The target was a bacterial Pleckstrin homology domain-containing protein from Sphingomonadales.

Target sequence: MGLINATVWDTADAAEDLAYALGRGEVMRMAFKLVRDSIIFTDRRILMIDVQGLTGSKKRFVTIPYRAITTFTLESAGHFDLDTEVTLTVSGSPPIAFNVSRGADVPGLVTLLTEYLAPGK

Starting minibinder sequence: MSIFEKIVKQFKKDKKLSKEDLKELFNLIDELIQEYDINMVILEYDEDKIENFKPRNKKGKVIAEKKIKLPGGKSIDFYLDKDGNIIKAEIN

Here is the predicted structure of the unmutated complex.
Amino acid sequence: MGLINATVWDTADAAEDLAYALGRGEVMRMAFKLVRDSIIFTDRRILMIDVQGLTGSKKRFVTIPYRAITTFTLESAGHFDLDTEVTLTVSGSPPIAFNVSRGADVPGLVTLLTEYLAPGK
Amino acid sequence: MSIFEKIVKQFKKDKKLSKEDLKELFNLIDELIQEYDINMVILEYDEDKIENFKPRNKKGKVIAEKKIKLPGGKSIDFYLDKDGNIIKAEIN
């Protein structure tokens, strides 16, 4: 399960489009998009959305609260194909891996994950 | 009324969910995650019919499952780890 070569999605645009999927008072922090699929980082959880079917009528939502994430790994080739591979270890589940394309705000993502996964929790 | 009973009320066997219904469903899922310390919820939804997500019928260290019956012969199946956390839910 994962997005390949996801690019940054403006958070205000993403929040407007996905308002129906956010909980009461939930704040969107960062969003990534590939065609019709997306991965959303909020102030509570990661939300992954896959859109399927010719008309886009079939959707798959995966919700993972940050407390369920035990580790994260970011791996860059350090080469001209500088996609960053992100791997998240989820308690009791296989890891989630996805690539964000070059130009994505990887430092911002690291800061966000560190904030919500800090040891002092 | 428990969060599980609220989820049951949101599912209608033969009726397309409106955006308002979906918003309520997602609010209830958020409450479910908070109240029961759930690690992951997977929901599959088809606007043209009432259909569950395809369950991941492999491991992920599932130790137990818990089933809540819904109207119309459907159910919500919860898959639990050794600590009692719900690691997956599906509608059948």

All structures and binding outcomes described here were predicted by computation, and none was measured.

Carrying Lys23 to Asn and Gly60 to Ala, the binder was predicted to attach about as firmly as the starting design, which remained the incumbent. In the binder's second helix, Lys23 had rested against target Tyr20. Asn23 kept that contact and added hydrogen bonds to the backbone of target Tyr20 and Leu22, while binder Lys19 and Leu22 also settled against Tyr20, all without evident benefit. Loop position 60 made no lasting contact as either residue.

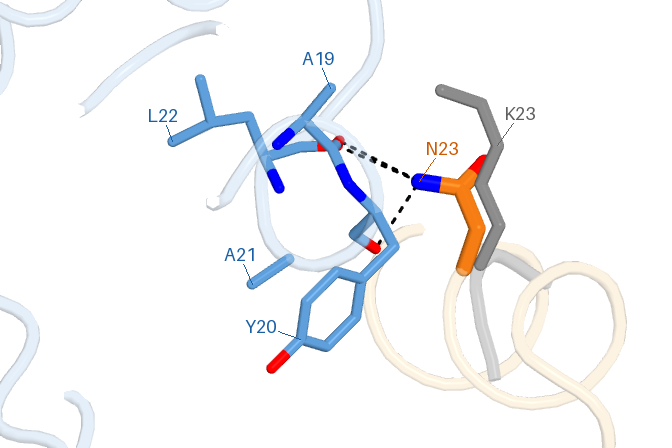
Binder Lys23 (gray) to Asn (orange) is shown with target Ala19, Tyr20, Ala21 and Leu22 (blue). Here and below, any dashes link polar atoms that lie close in one sampled model; the text goes by what most predictions agree on, which may be fewer bonds.

Modeling suggested that, upon changing Leu43 to Phe and Arg56 to Gln, the binder roughly retained its affinity, and neither change was kept. Leu43, in the first strand, shared a backbone hydrogen bond with target Phe61. Phe43 preserved the bond and added side-chain packing there. In the second strand, Gln56 gave up only a glancing contact with target Ser93.

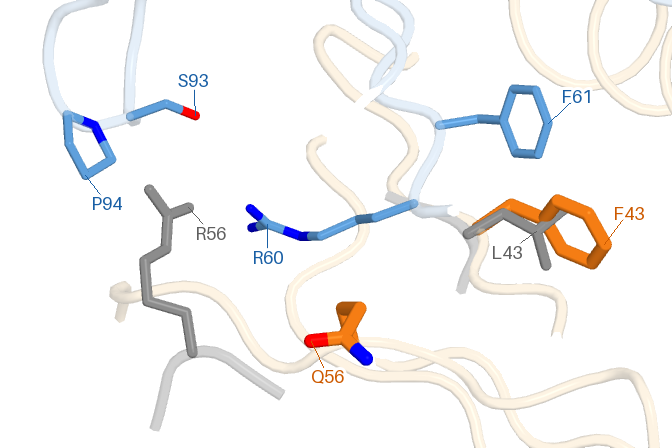
Leu43 to Phe and Arg56 to Gln are shown with target Arg60, Phe61, Ser93 and Pro94.

Were the binder to take on Leu43 to Asn and Glu44 to Lys, the expected result would be weaker binding. The design could not be placed reliably on the target and was dropped. Binder Glu44 had formed a salt bridge with target Arg60, so lysine plausibly turned attraction into repulsion. A polar asparagine may also have been a poor neighbor for target Phe61, but the two effects were not separated.

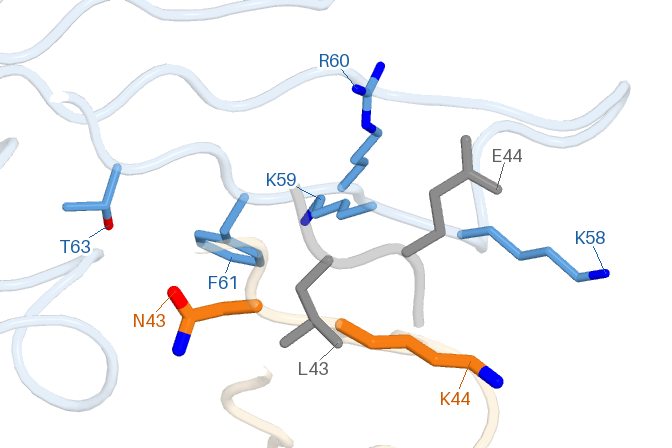
Leu43 to Asn and Glu44 to Lys appear with target Lys58, Lys59, Arg60, Phe61 and Thr63.

For Asp48 to Pro with Arg56 to Gln, predicted binding was lower, with no dependable bound arrangement, and the incumbent stood. Binder Asp48 lay in a loop and had no persistent partner on the target, so contacts did not explain the loss. Because Gln56 had been tolerated earlier, suspicion fell on the proline, which may have constrained the backbone just beyond the first strand.

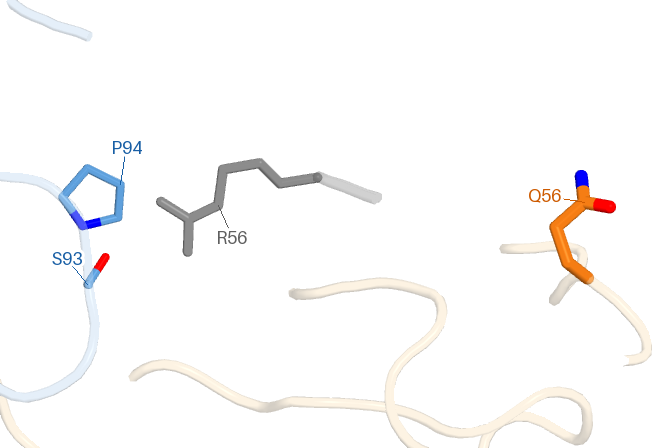
Arg56 to Gln is overlaid on the earlier design's pose, with target Ser93 and Pro94.

The Ile38 to Arg design was computed to be a worse binder than the incumbent and was set aside. Ile38, in the loop leading into the first strand, had only brushed target Pro65 and Arg67. The new complex was too uncertain to interpret, but a positive charge near target Arg67, or the loss of a hydrophobic side chain supporting the loop, could have been responsible.

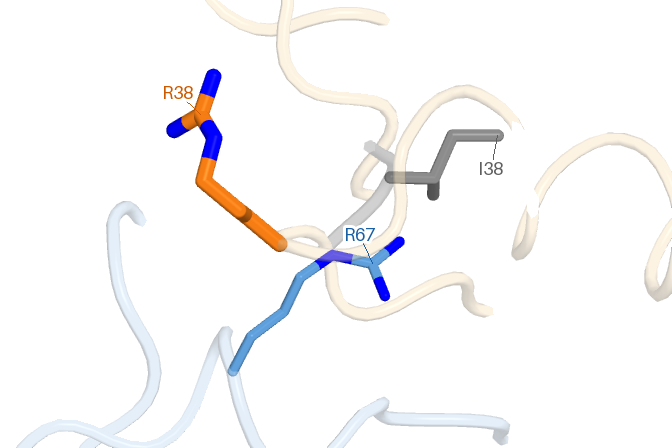
Ile38 to Arg is overlaid on the earlier design's pose, with target Arg67.

Carrying Arg56 to Ala, the binder was expected to hold the target with about equal firmness, and the incumbent was unchanged. Shortening the side chain removed its marginal contact with target Ser93. Since this change was made alone, it indicated that the arginine contributed little.

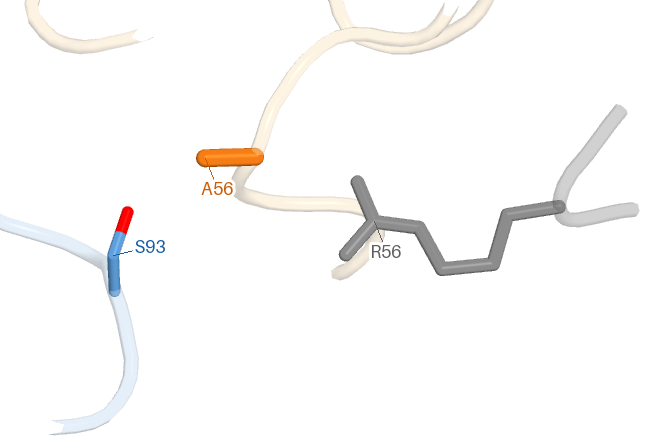
Arg56 to Ala is shown with target Ser93, the old binder superimposed on the new pose.

Modeling suggested that, upon changing Asn27 to Ser, the binder gained affinity, and this design became the incumbent. Asn27, in the second helix, had lain against target Arg24, whereas the smaller serine made no regular contact. Elsewhere, binder Leu43 gained packing against target Phe61, and binder Asp46 against target Ser57. Releasing the helix contact may have let the strand seat more closely, although the local contacts alone did not account for the gain.

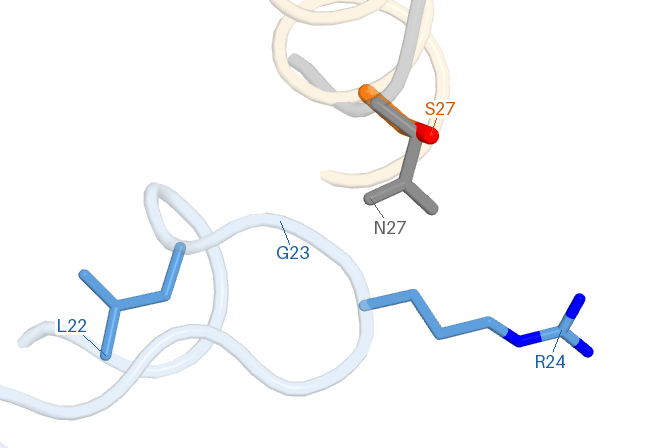
Asn27 to Ser is shown with target Leu22, Gly23 and Arg24.

Were the binder to take on Asn39 to Arg and Tyr45 to Asn, the predicted result would be a large loss of binding. No credible complex emerged, and both changes were discarded. Toward opposite ends of the first strand, Asn39 had contacted target Ala68, and Tyr45 had engaged target Lys59 through packing and a backbone hydrogen bond. Arg39 may have been repelled by target Arg67, while Asn45 offered much less surface for the lysine to lie against.

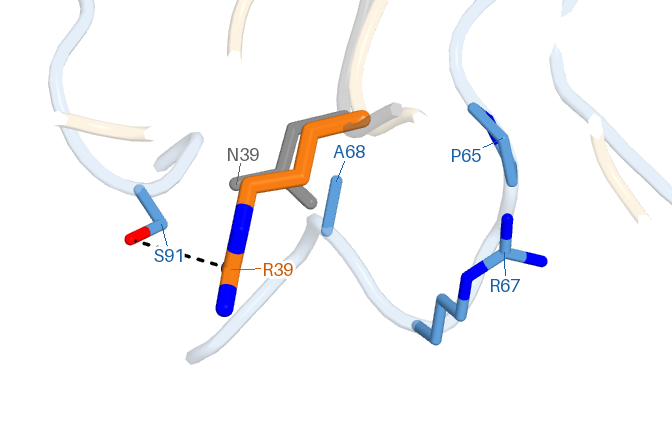
Asn39 to Arg appears with target Pro65, Arg67, Ala68 and Ser91.

For Phe26 to Ile with Arg56 to His, computed binding was lower, and the incumbent was retained. From the second helix, Ile26 still reached target Tyr20, Ala21 and Phe61, as Phe26 had. However, packing was lost between binder Lys23 and target Tyr20, and between binder Val41 and target Thr63. Position 56 had no stable contact before or after and had tolerated other residues, so the likelier cause was that isoleucine filled this aromatic patch less well than a phenyl ring.

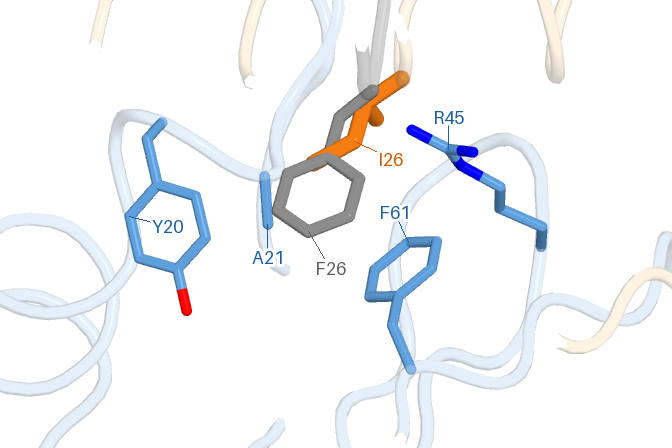
Phe26 to Ile is shown with target Tyr20, Ala21, Arg45 and Phe61.

The design combining Ile38 to Val and Leu43 to Asn was modeled as a far worse binder than the incumbent. It had no trustworthy placement and was not kept. Binder Ile38 had hydrogen-bonded to target Arg67 through its backbone, which valine could in principle also do, whereas asparagine could hardly replace the hydrophobic packing of Leu43 against target Phe61. Asn43 had now appeared in two weakened designs, though never alone.

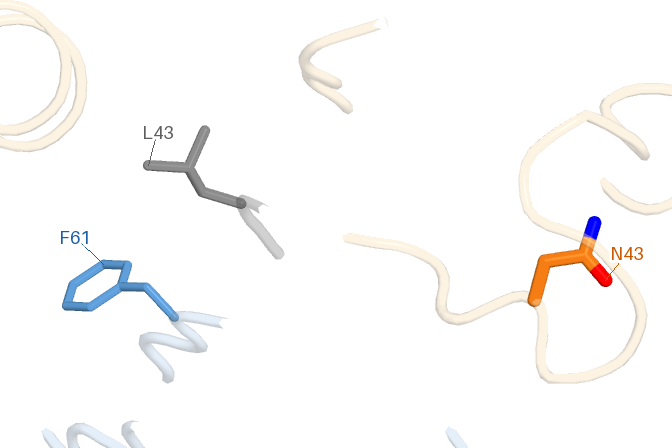
Leu43 to Asn is overlaid on the earlier design's pose, with target Phe61.

Carrying Asn39 to Asp and Tyr45 to His, the binder was predicted to attach far more firmly, and both changes entered the incumbent. His45 kept the backbone bond and packing with target Lys59 and also reached Phe61. Asp39 exchanged packing against target Ala68 for faint contacts with Thr63, Ile64, Pro65 and Ala68, though its charge may have suited nearby Arg67. Binder Ile29 and Ile33 gained contacts with target Thr63 and Arg45, respectively. Meanwhile, binder Asp37 lost its salt bridge to target Arg67, Val41 its packing with target Thr63, and Asp46 its hydrogen bond to target Ser57. This mixed exchange did not readily explain so large a gain.

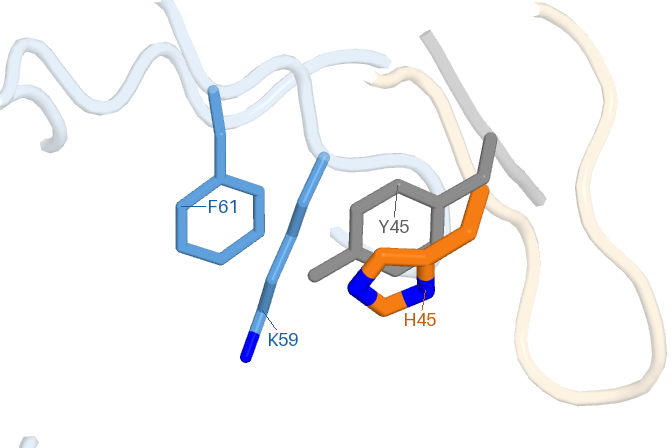
Tyr45 to His is shown with target Lys59 and Phe61.

Modeling suggested that, upon changing Ser27 to Ile and Lys58 to Phe, the binder gained affinity, making this design the incumbent. In a binder loop, Lys58 had contacted only target Gly92, but Phe58 spread across Val90, Ser91, Gly92 and Ser93. Ile27 merely grazed target Arg24. Binder Asp37 and Asp39 both formed salt bridges with target Arg67, and Asp39 packed against Ala68, while binder Ile29, Ile33 and Glu47 lost packing with target Thr63, Arg45 and Ser57, respectively. A flat ring covering small target residues was a plausible source of the gain, but neither change was tested alone.

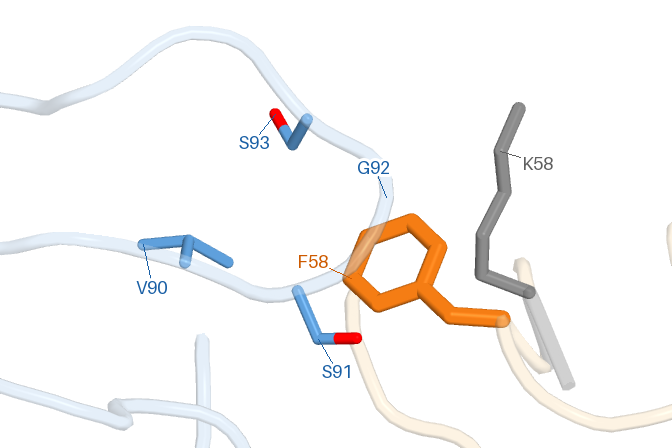
Binder Lys58 to Phe appears with target Val90, Ser91, Gly92 and Ser93.

Were the binder to take on Leu43 to Ala and Asp46 to Tyr, the modeled result would be a decline in binding, so the incumbent stood. Ala43 kept the backbone bond to target Phe61 but no longer packed against it. At the end of the strand, Tyr46 still lay against target Ser57 and Lys58 but lacked the aspartate's hydrogen bond to Ser57. Binder Asp30 and Gln34 also lost packing with target Gly23 and Arg44, respectively, although binder Ile29 regained target Thr63. Backbone pairing apparently needed support from the side chains.

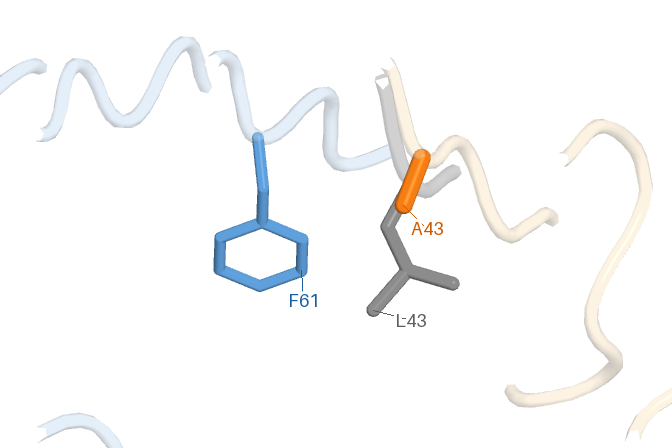
Leu43 to Ala is shown with target Phe61.

For Asp39 to Trp with Leu43 to Met, predicted binding was much lower, and the design, whose position on the target was unresolved, was dropped. Tryptophan removed the charge that had paired with target Arg67 and introduced considerable bulk beside Ala68. That seemed more disruptive than methionine, which remained a hydrophobic option for target Phe61, although either could have contributed.

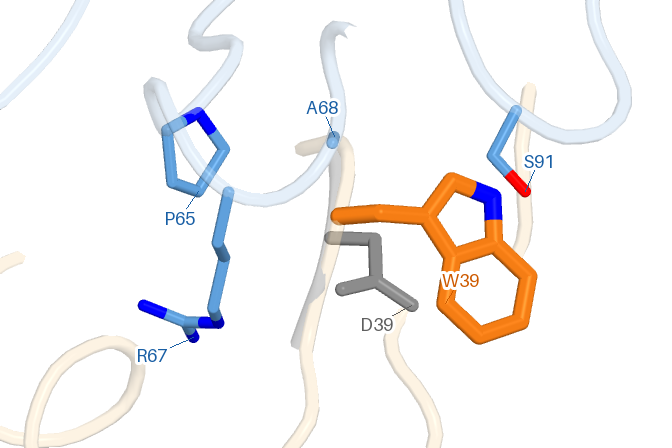
Asp39 to Trp appears with target Pro65, Arg67, Ala68 and Ser91.

The His45 to Tyr design was computed to be about as good a binder as the incumbent, which kept its histidine. The restored tyrosine maintained the backbone bond and packing with target Lys59, and traded contact with Phe61 for a hydrogen bond to target Tyr20. Either ring therefore appeared to serve. This pointed to Asp39 as the main source of the earlier large gain, though the binder had since changed elsewhere.

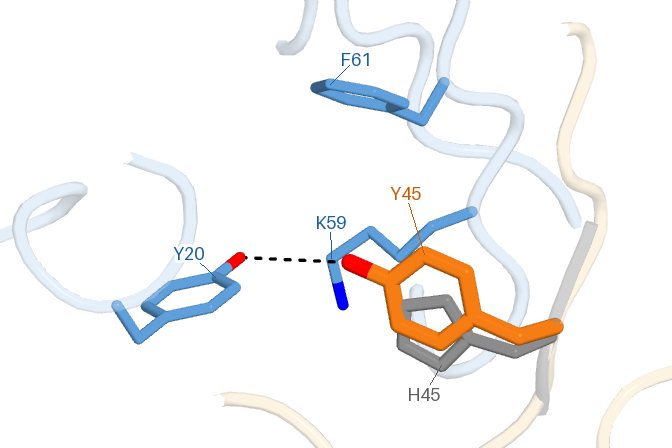
His45 to Tyr is shown with target Tyr20, Lys59 and Phe61.

Carrying Asp46 to His and Phe58 to Asn, the binder was expected to attach less firmly, and neither change was adopted. His46 preserved the aspartate's contacts with target Ser57 and Lys58. Asn58 hydrogen-bonded to the backbone of target Ser91 and touched Ser91 and Gly92, but no longer covered Val90 or Ser93. Binder Asp39 also lost its salt bridge to target Arg67. New contacts from binder Tyr36, Val41 and Arg56 to target Arg67, Thr63 and Ser93, respectively, apparently did not compensate.

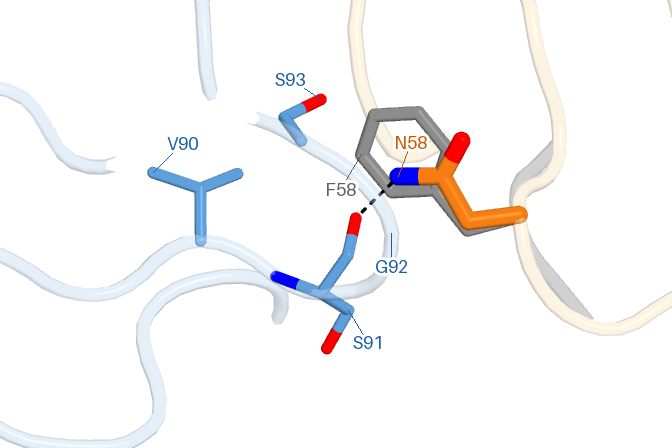
Phe58 to Asn is shown with target Val90, Ser91, Gly92 and Ser93.

The best design overall differed from the start by Asn27 to Ile, Asn39 to Asp, Tyr45 to His and Lys58 to Phe. It was predicted to bind far better than the starting design, and its interface was modeled with confidence.

Final sequence: MSIFEKIVKQFKKDKKLSKEDLKELFILIDELIQEYDIDMVILEHDEDKIENFKPRNFKGKVIAEKKIKLPGGKSIDFYLDKDGNIIKAEIN

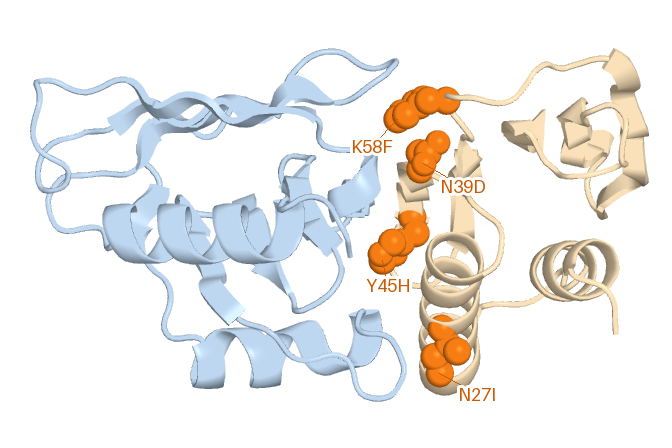
The final complex is shown with the target in pale blue, the binder in pale orange and the side chains that differ from the start as orange spheres.

The predictions favored a binder whose first strand paired with the target's, through backbone bonds from binder positions 41, 43 and 45 to target Thr63, Phe61 and Lys59. Along this strand, they favored a sizable hydrophobic residue at 43 (Leu or Phe) and a ring at 45 (His or Tyr), while the unvaried Met40 and Ile42 covered target Val62. Acidic binder residues met the target's arginines: Asp37 and Asp39 at Arg67, Glu44 at Arg60, and Asp30 at Arg44 and Arg45. Flanking the strand, the preferred designs placed Phe26 against target Tyr20, Ala21 and Phe61, and Phe58 over target Val90 to Ser93. Binder positions 23, 56 and 60 appeared tolerant, and position 27 needed no close contact.

The predictions disfavored positive charge at binder positions 38, 39 and 44, bulk at 39, small or polar residues at 43, proline at 48, and loss of the rings at 26, 45 and 58. Designs that replaced Asp46 also fared worse. Apart from Arg38, these cautions were inferred from paired changes.